Target, the HTH LytTR-type domain-containing protein from Cytophagales: MNHFSLSQHPGVHIGAHTRVQITEIVYCEGDRNYTHVHFVRRPKLTLSVTMRVLHERLGEQGFLRISRSAVVNLDYIAHYDSRQVILRNGLALPIARRRRKQVQSALESIF

Starting nanobody, numbered sequentially along the chain: QVQLQESGGGLVQPGGSLRLSCAASGTTKGFKAAGWYRQAPGKERELVASIGVLGIKIYAESVEGRFTISRDNVKNTLYLQMNSLKPEDTAMYYCRDEWRQSWGQGTQVTVSS

Modelled complex:
């Protein structure tokens, strides 16, 4: 399921010979040394890289880390409050308590 | 504060087209995350199309390839172009400003011979 080579460029290399378009990624979920990439229309992909490494590869300007275990594509945020982000698919993801001011500031500067 | 007003609904034959508009008043910032939803009689309201703050569009499977969401933030207006309409597209259509969690009042679309 990792052969998403639709002759489309630029894709982003996320590991294990996998290139995807940023528009396909909804959020990434961290699990120790693994990261689960959640997509709009295909099964999640599990990579043996840390959240920090993956966030760096995705380019930090379109993605926001909201907790130790979650990095979110800004374009998929529907709204937020002081404790959580609600995605356009209805999913709620908590914002880590120690990141709330940082996350709030980042979202206000973009929207 | 923000008020949303849909227009452009009506009666149309199968295969026809309509363009829905949703005008936002009470703001100068336009639409960010926004969407179109529909509700047919006896059914739950469902997402039809969504556009994110950076412009990524998502469509319900049943309308993909036929409907196009867009926005014009100079005019503070969200659009839904609906082509190749089918009887199952008959519903009340609602505009939503996701960022502000505001709904419009709806506009009726009826596709019937």
């Amino acid at each position: 399921m990792n052969h998403f080579s639709l002759s489309q460029h630029p894709g982003v290399h996320i590991g294990a010979h996998t290139r995807v378009q940023i528009t396909e990624i909804v959020y990434c979920e961290g699990d120790r040394n693994y990261t689960h990439v959640h997509f709009v229309r295909r099964p999640k992909l599990t990579l043996s890289v840390t959240m920090r490494v993956l966030h760096e590869r995705l380019g930090e300007q379109g993605f926001l880390r909201i907790s130790r275990s979650a990095v979110v594509n800004l374009d998929y945020i529907a709204h937020y409050d002081s404790r959580q982000v609600i995605l356009r698919n209805g999913l709620a993801l908590p914002i880590a308590r120690r990141r709330r001011k940082q996350v709030q500031s980042a979202l206000e500067s973009i929207f | 504060q923000v008020q949303l007003q849909e227009s452009g609904g009506g009666l149309v034959q199968p295969g026809g087209s309509l363009r829905l508009s949703c005008a936002a008043s009470g703001t100068t910032k336009g639409f960010k995350a926004a969407g179109w939803y529909r509700q047919a009689p006896g059914k739950e309201r469902e997402l039809v199309a969504s556009i994110g703050v950076l412009g990524i569009k998502i469509y319900a499977e049943s309308v993909e390839g036929r409907f196009t969401i867009s926005r014009d933030n100079v005019k503070n207006t969200l659009y839904l172009q609906m082509n190749s309409l089918k009887p199952e597209d008959t519903a009340m259509y609602y505009c939503r400003d996701e960022w502000r969690q505001s709904w419009g009042q709806g506009t009726q679309v009826t596709v019937s011979s």

All structures and binding effects described here come from computation rather than experiment.

## Round 1: Gly52

The binder's Gly52, in CDR2, only grazes target Asp75 and Arg88. What happens with alanine in place of Gly52?

Result: The variant is predicted to bind far worse, and the starting design remains the parent sequence. No reliable binding pose emerges. The loop may lack room for even a methyl group, or need a backbone shape that favors glycine.

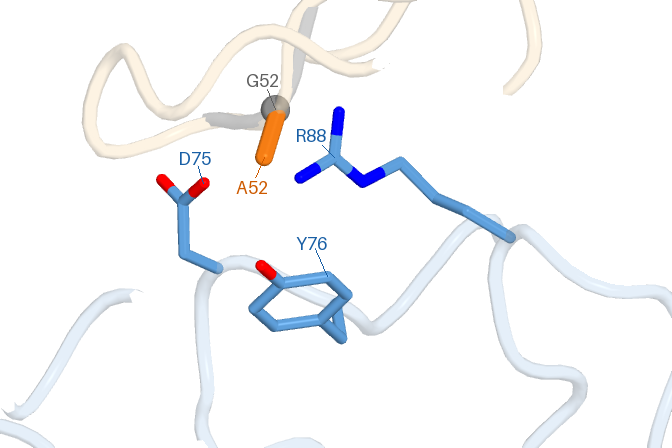
Alanine (orange) in place of Gly52 (gray), overlaid on the parent's pose, with target Asp75, Tyr76 and Arg88 (blue). In every panel, a dashed line is a polar contact in that particular model; a bond that most other predictions lack is treated as absent in the text.

## Round 2: Glu98

In CDR3, Glu98 rests against target Ala78. How does leucine in place of Glu98 fare?

Result: It outperforms the parent sequence in silico and is carried forward. Leu98 packs against target Arg88, and binder Ile58 picks up target Val40. A hydrophobic side chain probably spares the cost of burying a charge beside Ala78.

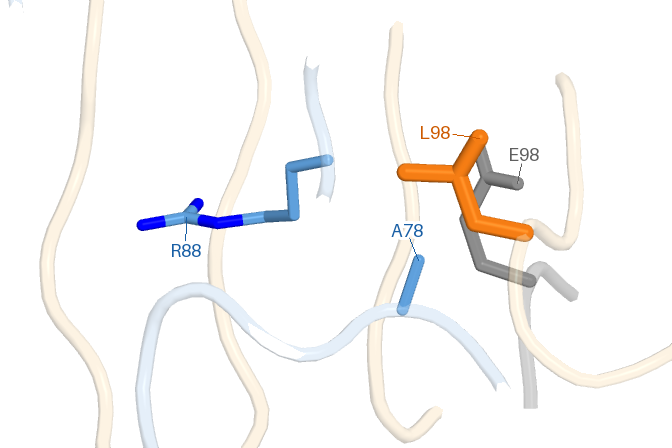
Leucine in place of Glu98, with target Ala78 and Arg88.

## Round 3: Leu54

Leu54, in CDR2, lies against target Asp75 and makes a backbone hydrogen bond to it. Does isoleucine in place of Leu54 matter?

Result: A large predicted loss, so leucine stays. The Asp75 contacts persist and binder Leu98 and Trp99 gain packing with target Ala78, but binder Val53 loses target Ile110. Isoleucine branches next to the backbone, which may strain the loop.

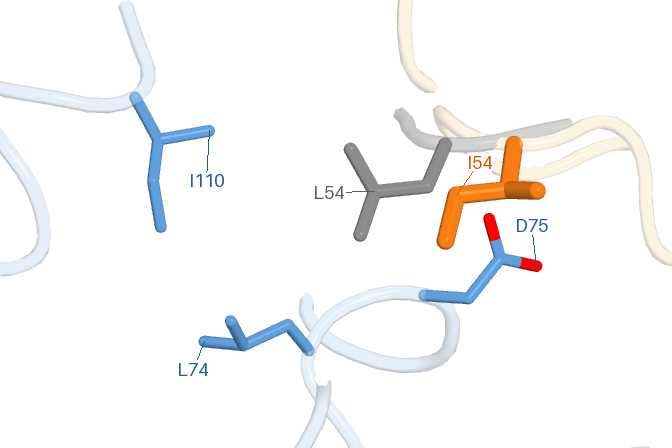
Isoleucine in place of Leu54, with target Leu74, Asp75 and Ile110.

## Round 4: Ala33

Ala33, in CDR1, touches target Ala78. What would you expect from threonine in place of Ala33?

Result: The substitution is predicted to be beneficial and joins the parent sequence. Thr33 keeps the Ala78 contact, reaches target Arg88 and hydrogen-bonds to the backbone of target Ile77. Binder Leu98 now meets Ala78, while Trp99 loses a backbone hydrogen bond to target His79. The likely advantage is a hydroxyl that satisfies the target's backbone while adding little bulk.

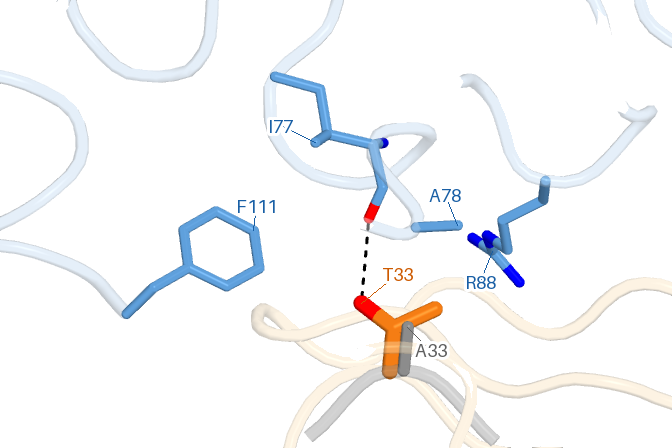
Threonine in place of Ala33, with target Ile77, Ala78, Arg88 and Phe111.

## Round 5: Thr33, Leu98 and Gln101

Thr33 contacts target Ile77, Ala78 and Arg88, Leu98 touches Ala78, and Gln101 in CDR3 packs against and hydrogen-bonds to target His79. What follows from glutamate in place of Thr33, phenylalanine in place of Leu98 and proline in place of Gln101?

Result: By the model, this variant is far less likely to bind, and it is dropped. It has no dependable pose. Crowding near Ala78, a buried charge or proline's constrained backbone could each contribute.

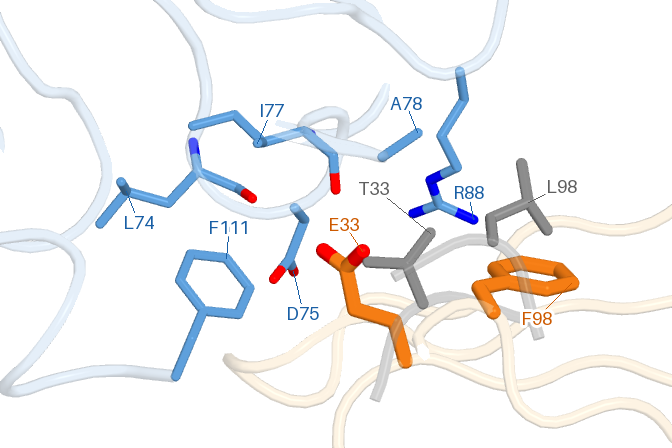
Glutamate in place of Thr33 and phenylalanine in place of Leu98, with target Ile77, Ala78 and Arg88.

## Round 6: Tyr59

Tyr59, in CDR2, makes a backbone hydrogen bond to target Arg41. What does glutamate in place of Tyr59 do?

Result: It is predicted to be neutral, and the parent sequence stands. The bond survives and no salt bridge appears, suggesting that this position contributes mainly through its backbone.

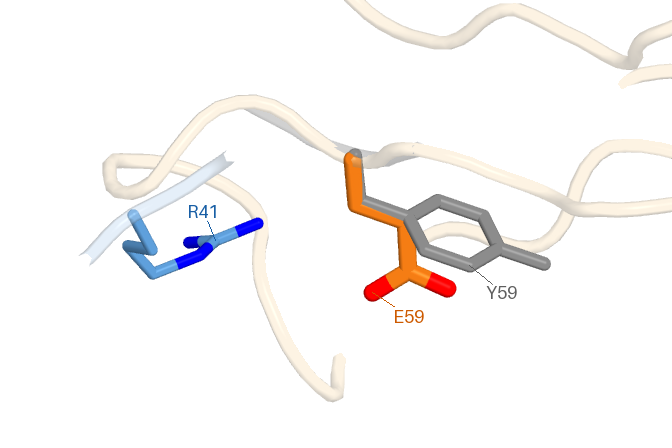
Glutamate in place of Tyr59, with target Arg41.

## Round 7: Ile51

Ile51, in CDR2, has only glancing contact with target Arg88. How about glutamate in place of Ile51?

Result: Predicted binding is about the same, so isoleucine stays. Glu51 hardly engages Arg88 either, so the opposite charges are probably poorly placed to pair. At target His79, binder Trp99 regains its backbone hydrogen bond while Gln101 loses its hydrogen bond.

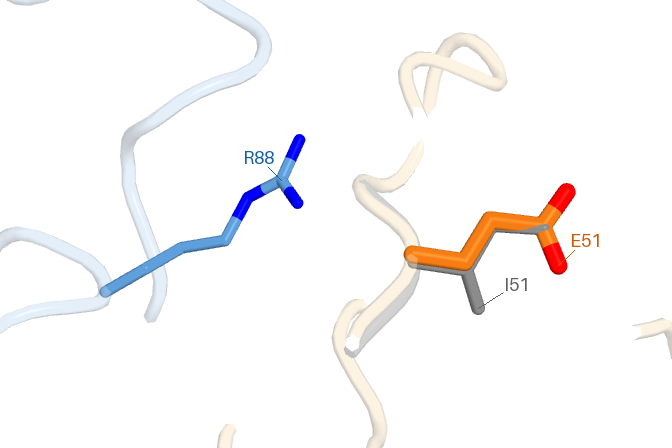
Glutamate in place of Ile51, with target Arg88.

## Round 8: Trp99

Trp99, in CDR3, leans on target His79 and Phe111. What comes of isoleucine in place of Trp99?

Result: A predicted gain, and a new parent sequence. Ile99 still touches Phe111, and its backbone hydrogen-bonds to His79 and to the backbone of target Ala78. Binder Lys29 now packs against Phe111 and bonds to the backbones of target Glu108 and Phe111. The smaller hydrophobic side chain may let CDR3 settle closer along the target's strand.

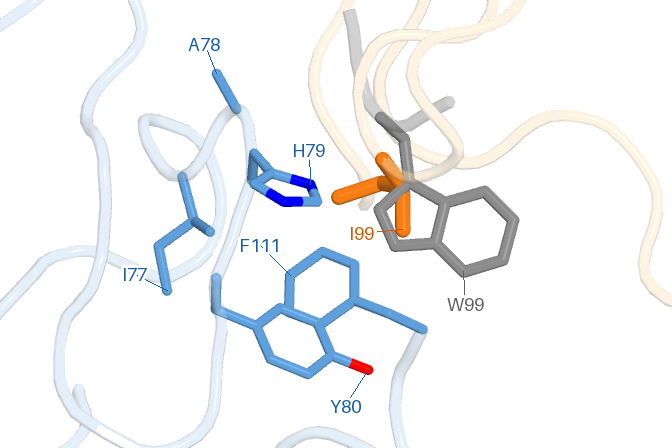
Isoleucine in place of Trp99, with target Ala78, His79, Tyr80 and Phe111.

## Round 9: Thr33, Ile56 and Ile99

Thr33 bonds to target Ile77, and Ile99 contacts target Ala78, His79 and Phe111. Ile56, in CDR2, sits against target Thr23, Asp75 and Tyr76, with backbone bonds to Asp75 and Arg88. What if we put tyrosine in place of Thr33, threonine in place of Ile56 and arginine in place of Ile99?

Result: The combination underperforms badly in silico and is discarded. The model cannot place it with confidence. Extra bulk at 33 and lost hydrophobic packing at 56 and 99 are plausible causes that this round cannot separate.

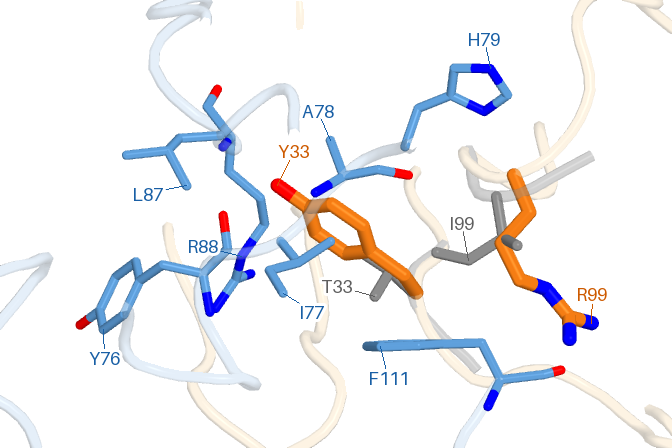
Tyrosine in place of Thr33 and arginine in place of Ile99, overlaid on the parent's pose, with target Ile77, Ala78, His79 and Phe111.

## Round 10: Gly55

The backbone of Gly55, in CDR2, hydrogen-bonds to target Asp75. How does the design respond to serine in place of Gly55?

Result: It performs on a par with the parent sequence in silico and is not adopted. Ser55 keeps the bond, and there seems to be room for a small side chain.

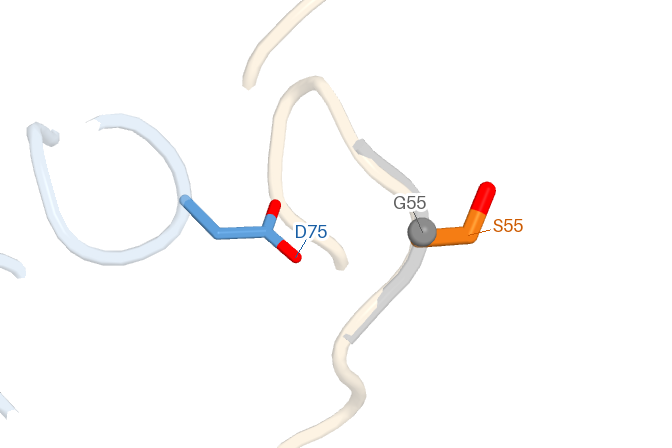
Serine in place of Gly55, with target Asp75.

## Round 11: Leu54

Leu54 still meets target Asp75 through packing and a backbone hydrogen bond. What about histidine in place of Leu54?

Result: The substitution is predicted to be neutral, so leucine remains. His54 keeps the bond and packs against target Leu74 instead, while binder Lys29 loses its bond to target Glu108 and its packing with Phe111. Like leucine, histidine is unbranched at the beta carbon, which may be why it fits where isoleucine does not.

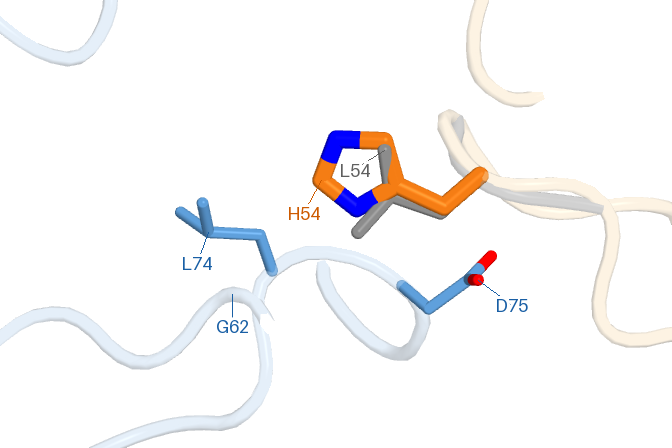
Histidine in place of Leu54, with target Gly62, Leu74 and Asp75.

## Round 12: Ser50, Ile56 and Ile58

In CDR2, Ser50 hydrogen-bonds to target Arg88 through side chain and backbone, Ile56 covers target Thr23, Asp75 and Tyr76, and Ile58 lies on Tyr76 and Arg88. What happens with alanine in place of Ser50 and methionine in place of both Ile56 and Ile58?

Result: The set is predicted to be strongly deleterious and is left behind. Ala50 and Met58 scarcely reach Arg88, and Met56 keeps its packing but loses the backbone bonds to Asp75 and Arg88. Binder Leu54 gains target Leu74, but Thr33 loses its packing and framework Glu64 its salt bridge to target Arg41. A loosened hold on Arg88 is a likely cause, though no single substitution can be blamed.

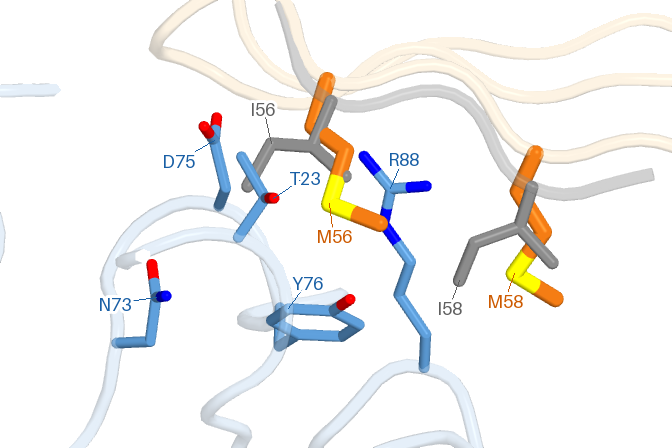
Methionine in place of Ile56 and Ile58, with target Thr23, Asp75, Tyr76 and Arg88.

## Round 13: Thr33

Thr33 bonds to the backbone of target Ile77 and nestles against target Ala78 and Arg88. How does methionine in place of Thr33 fare?

Result: It is predicted to bind much worse, and threonine stays. No convincing complex forms. Methionine lacks the hydroxyl and is probably too long for the space.

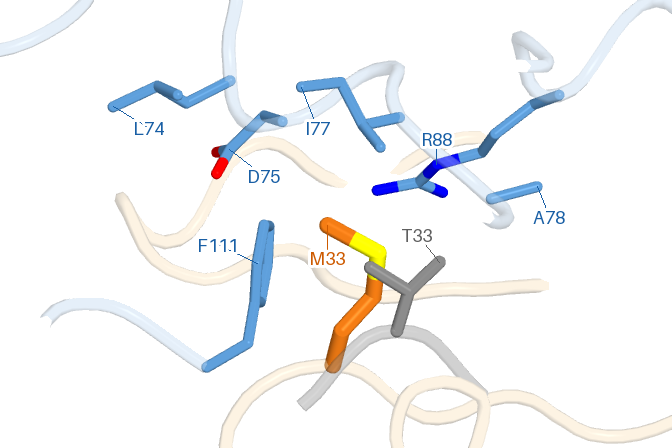
Methionine in place of Thr33, with target Ile77, Ala78, Arg88 and Phe111.

## Round 14: Thr33

Thr33, with those same contacts, is a beta-branched residue. What of isoleucine, also beta-branched, in place of Thr33?

Result: The predicted loss is large, and the parent sequence is unchanged. Ile33 packs against target Ile77, Ala78 and Phe111, without the hydrogen bond or the Arg88 contact. Binder Ile99 gains target Tyr80, but Lys29 lets go of target Glu108 and Phe111. Branching alone appears insufficient, and small size and the hydroxyl probably both matter.

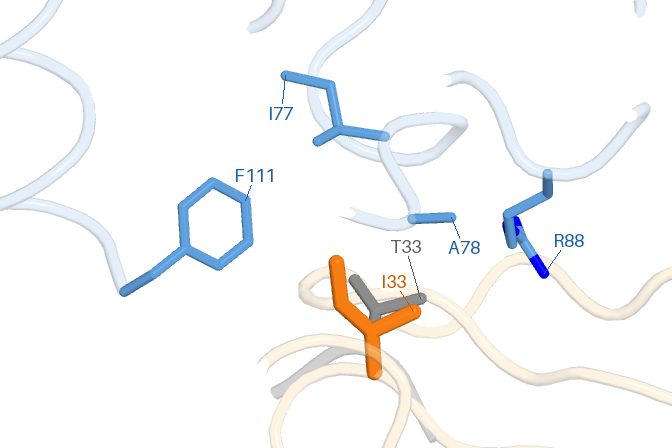
Isoleucine in place of Thr33, with target Ile77, Ala78, Arg88 and Phe111.

## Round 15: Gly55

Gly55 retains its backbone hydrogen bond to target Asp75. Does asparagine in place of Gly55 change anything?

Result: By the model, the variant is about as likely to bind, and glycine is kept. The bond persists, and binder Thr33 adds packing with target Ile77. As with serine, the backbone seems to do the work.

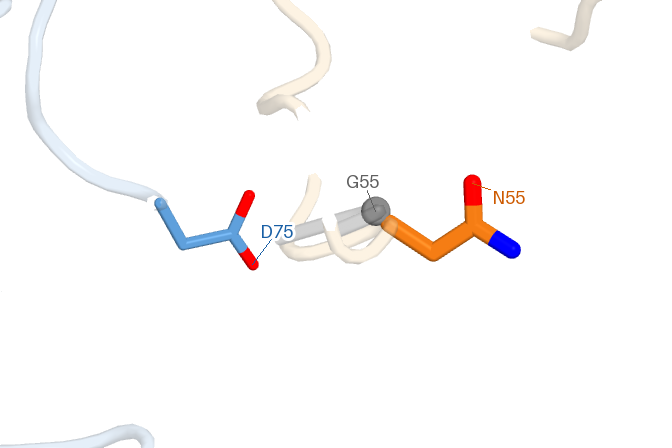
Asparagine in place of Gly55, with target Asp75.

## Round 16: Phe31, Leu54 and Ile58

Phe31, in CDR1, has no consistent target contact, Leu54 meets target Asp75, and Ile58 touches target Tyr76 and Arg88. What do leucine in place of Phe31, histidine in place of Leu54 and leucine in place of Ile58 do together?

Result: The variant is predicted to bind better and becomes the parent sequence. His54 keeps the Asp75 contacts and adds target Leu74, Leu58 keeps the same partners, and Leu31 still makes no lasting contact. Binder Ile99 gains packing with target Ala78 as Thr33 loses it, and Lys29 loses its bond to target Phe111. Histidine alone is neutral in round 11, so the gain presumably involves the other substitutions or the combination; the contacts do not settle which.

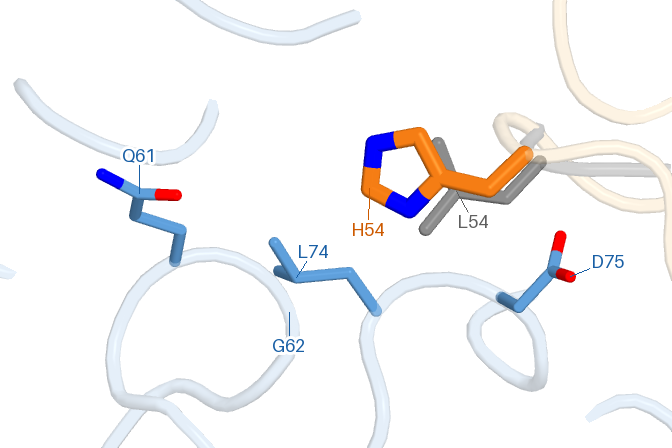
Histidine in place of Leu54, with target Gln61, Gly62, Leu74 and Asp75.

## Round 17: Ser50, Ile56 and Ile99

Ser50 bonds to target Arg88, Ile56 covers target Thr23, Asp75 and Tyr76, and Ile99 packs against target Ala78 and Phe111. What is the effect of asparagine in place of Ser50, methionine in place of Ile56 and threonine in place of Ile99?

Result: The variant underperforms by a wide margin in silico and is not kept. Asn50 and Met56 preserve the earlier contacts, while Thr99 trades packing with Ala78 for a side-chain hydrogen bond to its backbone. Binder Lys29 and Thr33 regain what they lost in round 16. These contacts do not explain so large a drop.

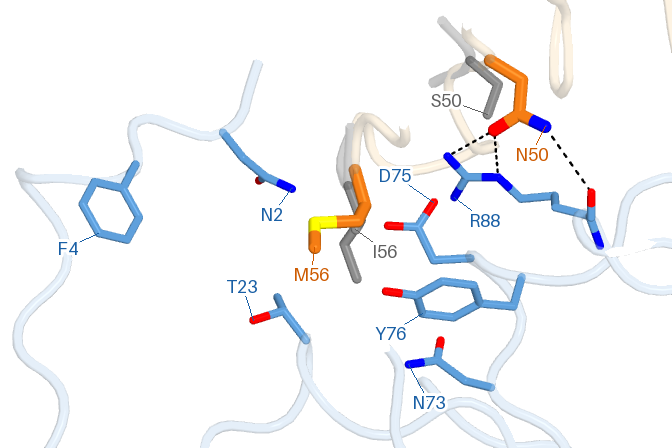
Methionine in place of Ile56 and asparagine in place of Ser50, with target Thr23, Asp75, Tyr76 and Arg88.

## The final design

The best design comes from round 16 and is predicted to bind far better than the start, with a confidently modelled interface. It carries Leu31, Thr33, His54, Leu58, Leu98 and Ile99.

Final sequence: QVQLQESGGGLVQPGGSLRLSCAASGTTKGLKTAGWYRQAPGKERELVASIGVHGIKLYAESVEGRFTISRDNVKNTLYLQMNSLKPEDTAMYYCRDLIRQSWGQGTQVTVSS

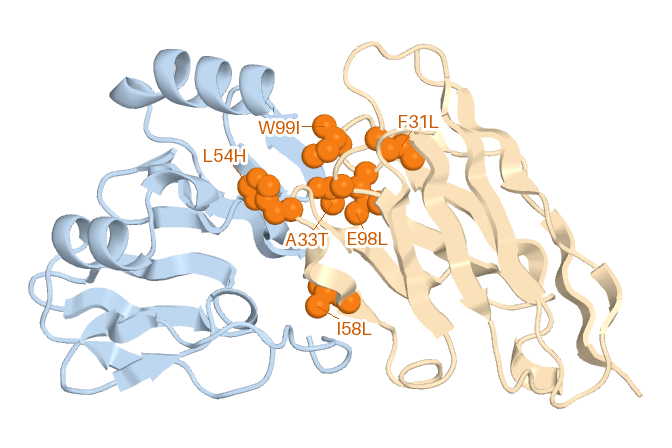
The final complex, with the target in pale blue, the binder in pale orange and side chains that differ from the start as orange spheres.

## What does this target want?

The predictions favor a binder that engages target Leu74 through His79, along with Arg88 and Phe111. The clearest preferences, each shown by a single substitution, are threonine at binder position 33, bonding to the backbone of target Ile77, leucine over glutamate at 98, and isoleucine over tryptophan at 99, where the backbone pairs with target Ala78.

In CDR2, the favored designs keep Gly52, hold target Arg88 with Ser50, and cover target Tyr76 with Ile56 and a branched hydrophobic residue at 58. The backbone from 53 to 56 bonds to target Asp75, with leucine or histidine accepted at 54. Around this core, binder Lys29, Glu64 and Gln101 contact target Phe111, Arg41 and His79 respectively, though none is varied alone. Positions 51, 55 and 59 tolerate the polar residues tried, without predicted benefit.

The predictions disfavor even alanine at 52, beta-branched isoleucine at 54, and larger residues such as methionine or isoleucine at 33. Every combination that replaces Ser50 or Ile56 also gives a large predicted loss, although the share due to those positions is unknown.